Side-chain swaps in a minibinder against antibiotic biosynthesis monooxygenase

The target is a bacterial antibiotic biosynthesis monooxygenase, or possibly one domain of it.

Target sequence: MSKTALYVRLEAKPEKAKEVEEFLKNALPLVLAESETITWYALKFTDTAFGIFDSFSSEDGRNSHLKGKVADALFAVADDLLAEQPVIIPVDLLASKIGAESEVAGAQSVNTKKYGLRFIDGL

The starting design, a 69-residue minibinder: SEQERREIERAGIIVLPFLFPDLTAAQVEDLVVNDPGVKEVLSLYFRGRLGADQFIADLRRAVAVARGQ

Predicted structure:
Amino acid sequence: MSKTALYVRLEAKPEKAKEVEEFLKNALPLVLAESETITWYALKFTDTAFGIFDSFSSEDGRNSHLKGKVADALFAVADDLLAEQPVIIPVDLLASKIGAESEVAGAQSVNTKKYGLRFIDGL
Amino acid sequence: SEQERREIERAGIIVLPFLFPDLTAAQVEDLVVNDPGVKEVLSLYFRGRLGADQFIADLRRAVAVARGQ
Repeated sequence: MSKTALYVRLEAKPEKAKEVEEFLKNALPLVLAESETITWYALKFTDTAFGIFDSFSSEDGRNSHLKGKVADALFAVADDLLAEQPVIIPVDLLASKIGAESEVAGAQSVNTKKYGLRFIDGL
Repeated sequence: SEQERREIERAGIIVLPFLFPDLTAAQVEDLVVNDPGVKEVLSLYFRGRLGADQFIADLRRAVAVARGQ
């Protein structure tokens, strides 16, 4: 079962980097209200480079998120805080692990105990 | 609904400091929770009835009115 996700790149204006970080931290309550947003990660790559990775239960859930209050809040402040417009990349979620649960898109989880050896993914 | 109203207030409290950096946290909360003009603009935007450019213009006007400007 494939899940849908977004990868969002946010490049802060150098003088607004602290504000971007604060926005991302403060946005979490709006995300928690989104029942179809399954995971949401606010990311800091460098002093000025930030991102969001999130996943959804469906394509409809991703579309609702893009029209939701978190997205609206980001777009409202983007011109003031960011050096460029947000880069929003729809992605297919190929594999995931959340705590003890894992998935691989289009395949069942690999059970390494069954084989008694390490299984190396054929990347 | 009461839940949506609270979500809109939360969204307003999140965005106003970035759009109006000279406001204190107390001023932001008072505008978002108590000012009728600001509340209407936030409601229109976060319910999808207002575009982003018009939101910024209307919000600046509502805040200016609330501040007696």

The site spans two helical stretches of the target. One supplies F23, N26, A27, P29, L30 and A33; the other runs from K69 to L81, mixing nonpolar residues with charged K69, D72, D79 and D80. No experiment backs these structures or binding outcomes; all are computed predictions. Each variant is built on the running best, initially the starting design.

1. Binder R10, in helix 1, rests against target P29 and L30. Any binding penalty from R10Q? Result: None; a bonus is predicted, and the swap is kept. Q10 only grazes those residues here, suggesting that this nonpolar patch has no need for a long, charged side chain.

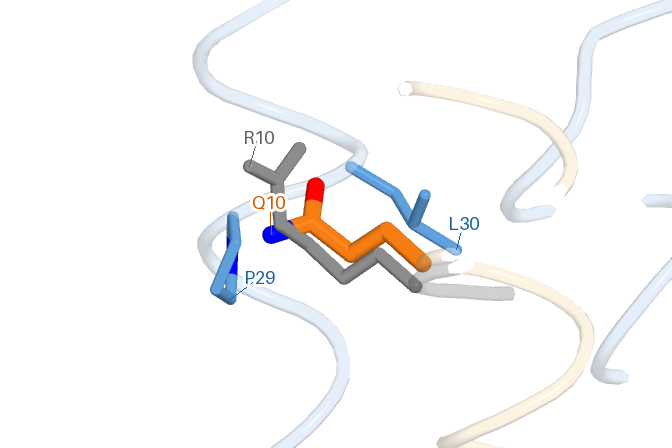
R10Q, with the old side chain gray, the new one orange, and target P29 and L30 blue. Here and below, any dashes link polar atoms that lie close in one sampled model; the discussion ignores those that don't recur across predictions.

2. Binder F55, in helix 4, touches target A76. Should F55P bind worse than the running best? Result: Yes, it is predicted to. P55 has no lasting target contact, and binder E4 loses its salt bridge to target K69, although binder I56 and R60 reach target A76 and D80, respectively. Proline probably distorts the helix.

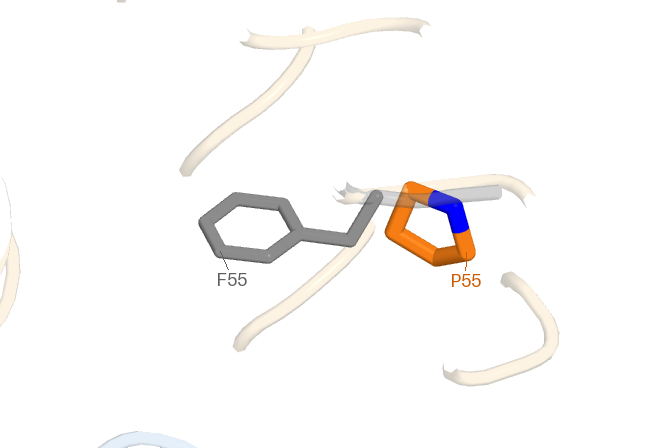
F55P, with the old binder overlaid on the new pose.

3. Binder Y45, in helix 3, lies against target D72 and A76 and hydrogen-bonds to the D72 backbone. Does Y45R give the target a stronger partner? Result: No, a far weaker one is predicted. The binder cannot be placed reliably; arginine probably cannot replace the ring's packing and hydrogen bond.

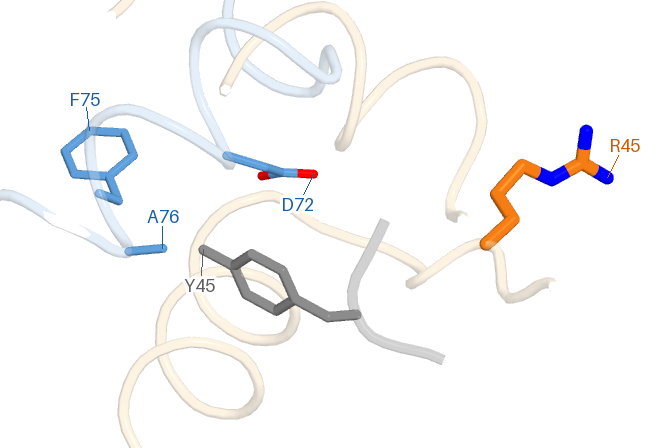
Y45R on the earlier pose, with target D72, F75 and A76.

4. Binder F18, in helix 1, contacts target E19, E22, F23, V77 and L81. Binder L19 skims target A76, V77 and D80, while I56, in binder helix 4, skims A76. How would F18N, L19Y and I56M together change engagement? Result: Predicted engagement weakens greatly. No dependable arrangement emerges. Lost nonpolar packing may contribute, but no single swap can be blamed.

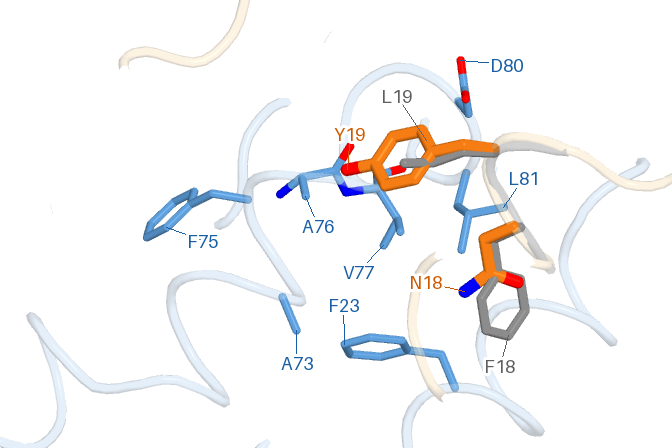
F18N and L19Y on the earlier pose, near target F23, A76, V77, D80 and L81.

5. Binder A52, in helix 4, has no consistent target contact. Does A52R cost any binding? Result: No, a gain is predicted, making this the running best. R52 hydrogen-bonds to the backbone of target F75 and A76, touches A76 and D79, and forms a salt bridge with D79. Its reach and charge likely suit this acidic edge, and binder D53 no longer sits near the like-charged D79.

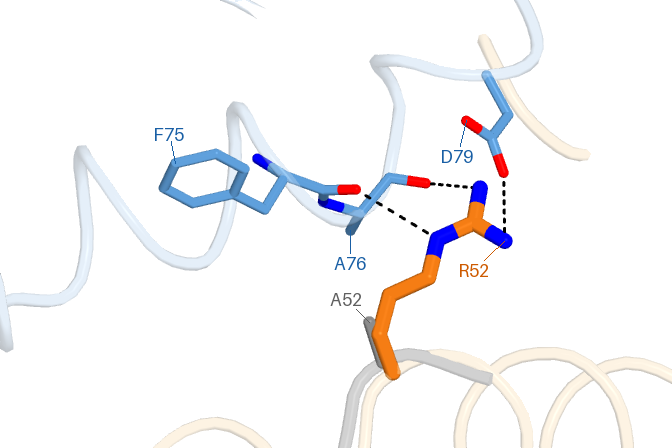
A52R beside target F75, A76 and D79.

6. Binder R49 sits in a loop without a regular target partner. Should we expect R49Q to bind worse? Result: No, predicted binding is about the same, so R49 stays. Q49 also lacks a partner, which probably explains the indifference.

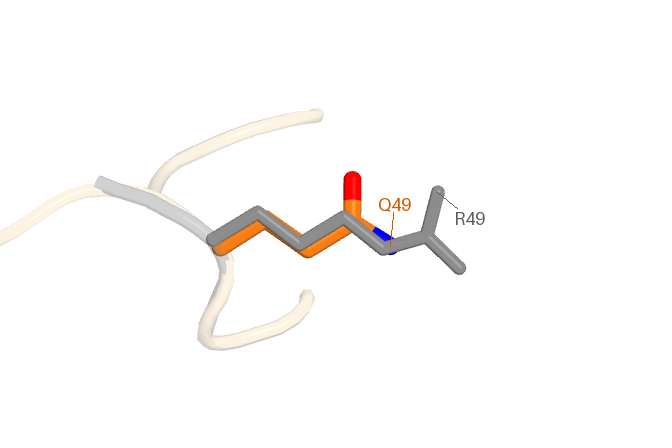
The binder's R49Q swap.

7. Binder I8, in helix 1, touches target K69; binder Q10 meets target P29 and L30, and binder F55 meets target A76. Do I8Y, Q10M and F55M make a stronger partner? Result: No, the prediction is a much weaker one. The complex is too uncertain for us to read contacts, and the swaps' effects cannot be separated.

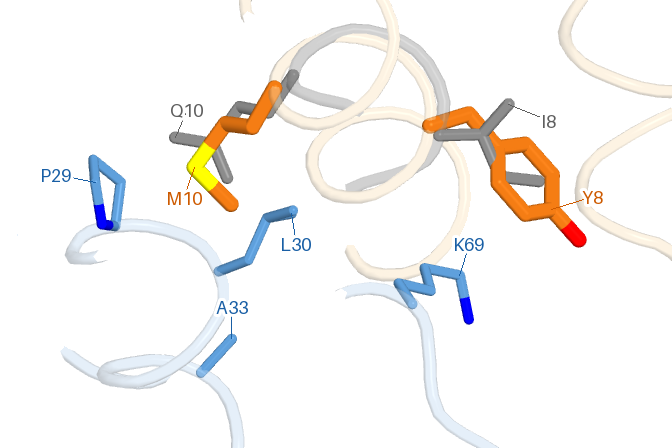
Q10M and I8Y with target P29, L30, A33 and K69.

8. Binder E7, in helix 1, lies against target A33 and K69, forming a salt bridge with the latter. What does E7I do to engagement? Result: Modelled engagement is essentially unchanged, and E7 stays. I7 touches both residues, and binder E4 gains packing against K69, perhaps offsetting the lost salt bridge.

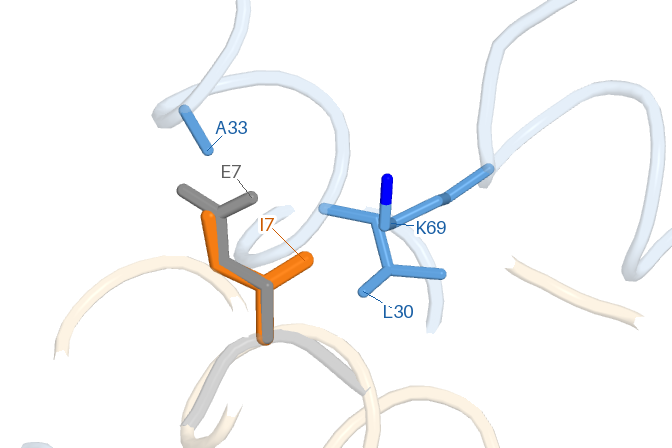
E7I with target L30, A33 and K69, the old binder overlaid on the new pose.

9. Binder Q10 sits against target P29 and L30. Any penalty from Q10I? Result: Yes, a predicted binding penalty. I10 touches the same pair, so the contacts do not explain the loss.

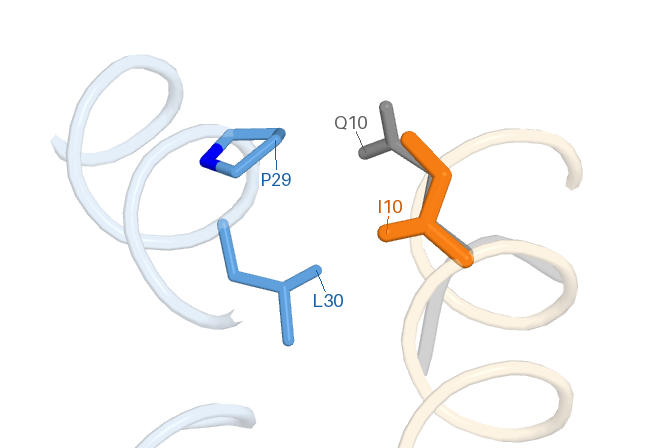
Q10I beside target P29 and L30.

10. Return to binder E7, which touches target A33 and pairs with K69. Should E7Y bind worse than the running best? Result: Yes, far worse, by prediction. Yet Y7 touches target L30, A33 and K69 and hydrogen-bonds to the L30 backbone, while binder F46 gains a backbone hydrogen bond to K69. These contacts leave the loss unexplained; the ring may be too bulky.

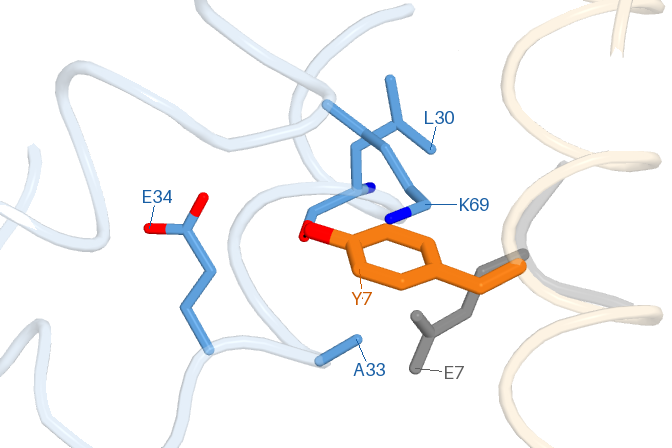
E7Y among target L30, A33, E34 and K69.

11. Binder R52 holds target D79 and the backbone of F75 and A76. Does R52K offer a stronger partner? Result: No, an equivalent one is predicted, so R52 remains. K52 loses the backbone hydrogen bonds but touches F75 and A76 and keeps the salt bridge, suggesting that charge and reach matter most.

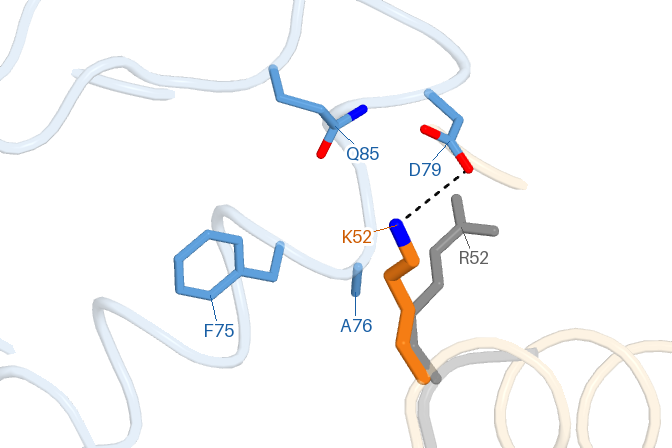
R52K with target F75, A76, D79 and Q85.

12. Binder E7 still meets target A33 and K69. How would E7F change engagement? Result: It sharply weakens predicted engagement. No trustworthy placement results. Since tyrosine also fares badly while isoleucine is tolerated, aromatic bulk is a likelier cause than lost charge.

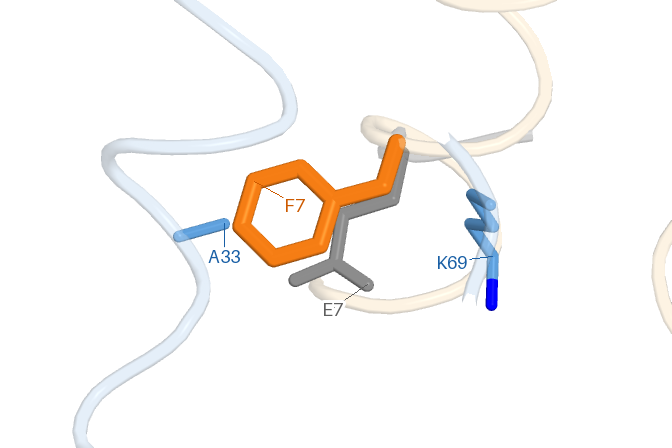
E7F beside target A33 and K69.

13. Binder L19, in helix 1, leans on target V77. Is there a binding cost to L19R? Result: Yes, a large one is predicted. The binder's position becomes uncertain, plausibly because a long, charged side chain fits poorly beside nonpolar V77.

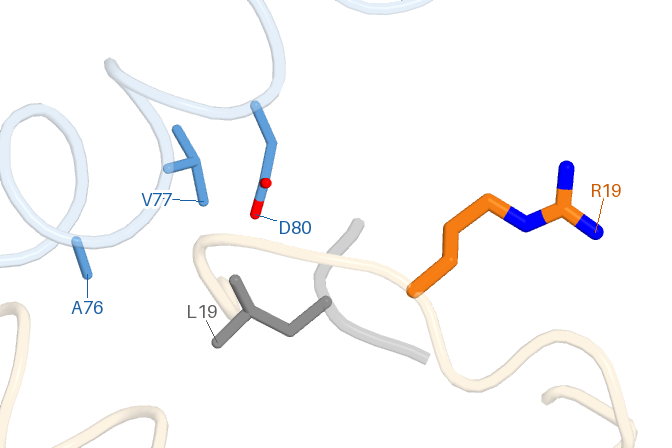
L19R on the earlier pose, with target A76, V77 and D80.

14. Binder F18 spans target E19, E22, F23, V77 and L81. Should F18V bind worse? Result: No, it is expected to bind better, and it becomes the running best. V18 keeps V77 and L81, while binder I14 trades target L30 for A27 and A73. The smaller side chain may let helix 1 settle more comfortably.

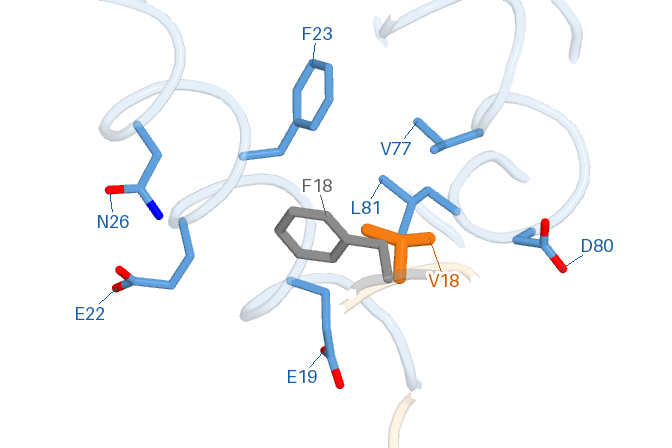
F18V among target E19, E22, F23, V77 and L81.

15. Binder I8 rests on target K69. Does I8W make a stronger partner? Result: No, a far weaker one, as computed. W8 only brushes K69, and binder E4 loses its salt bridge to that lysine. The large ring probably disrupts the fit there.

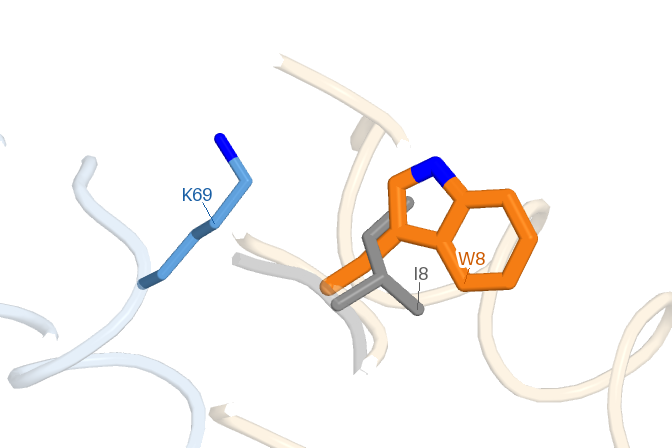
I8W beside target K69.

16. In binder helix 1, R5 has no stable target contact, I14 meets target F23, N26, A27 and A73, and L19 now just grazes target A76 and D80. How would R5E, I14M and L19M change engagement? Result: They strengthen predicted engagement and are kept. E5 remains without a partner, M14 keeps the same neighbours, M19 skims target V77 and D80, and binder A11 loses contact with target L30. Flexible methionines may fit better, but the contacts give no clear explanation, and credit belongs to the set.

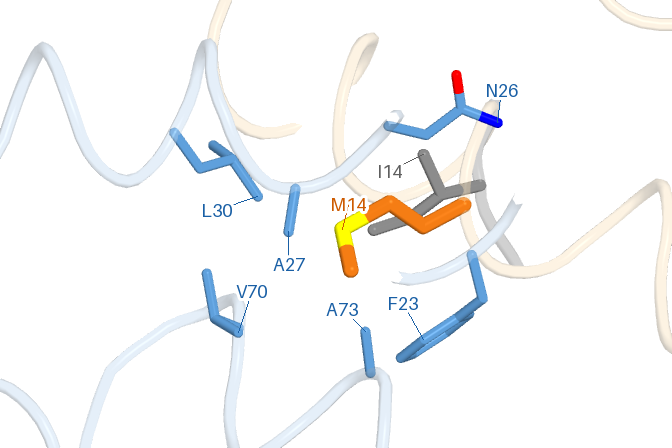
I14M among target F23, N26, A27 and A73.

This last variant is the overall best, predicted to bind far better than the start. It carries R5E, R10Q, I14M, F18V, L19M and A52R.

Final sequence: SEQEEREIEQAGIMVLPVMFPDLTAAQVEDLVVNDPGVKEVLSLYFRGRLGRDQFIADLRRAVAVARGQ

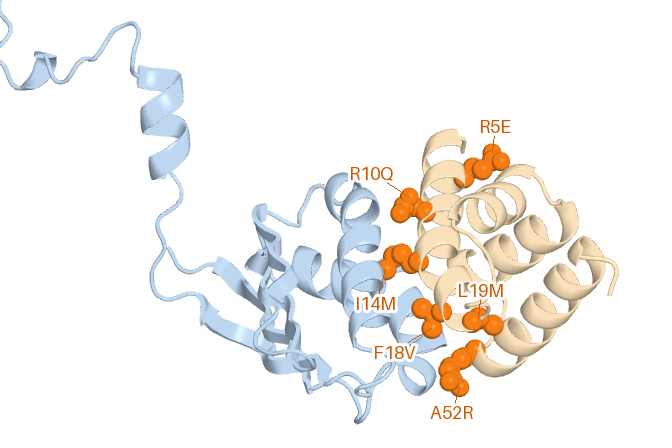
The final complex, with the target pale blue, the binder pale orange and side chains that differ from the start as orange spheres.

So what does this target want? The predictions favor moderately sized nonpolar side chains along binder helix 1, where M14, V15 and V18 cover target F23, A27, A73, V77 and L81. At binder position 10 they favor glutamine, which in the final model lies against target P29 and L30 and hydrogen-bonds to the N26 backbone. Binder E4, E7 and I8 surround target K69, though isoleucine serves about equally at position 7.

In helices 3 and 4, the predictions favor keeping binder Y45 against target D72 and A76, and placing arginine or lysine at position 52 to meet target D79. Binder F46 and F55 add aromatic packing, although F46 is never varied. The changes to avoid, by these predictions, are aromatic rings at binder position 7, tryptophan at 8, isoleucine at 10, arginine at 19 or 45, and proline at 55.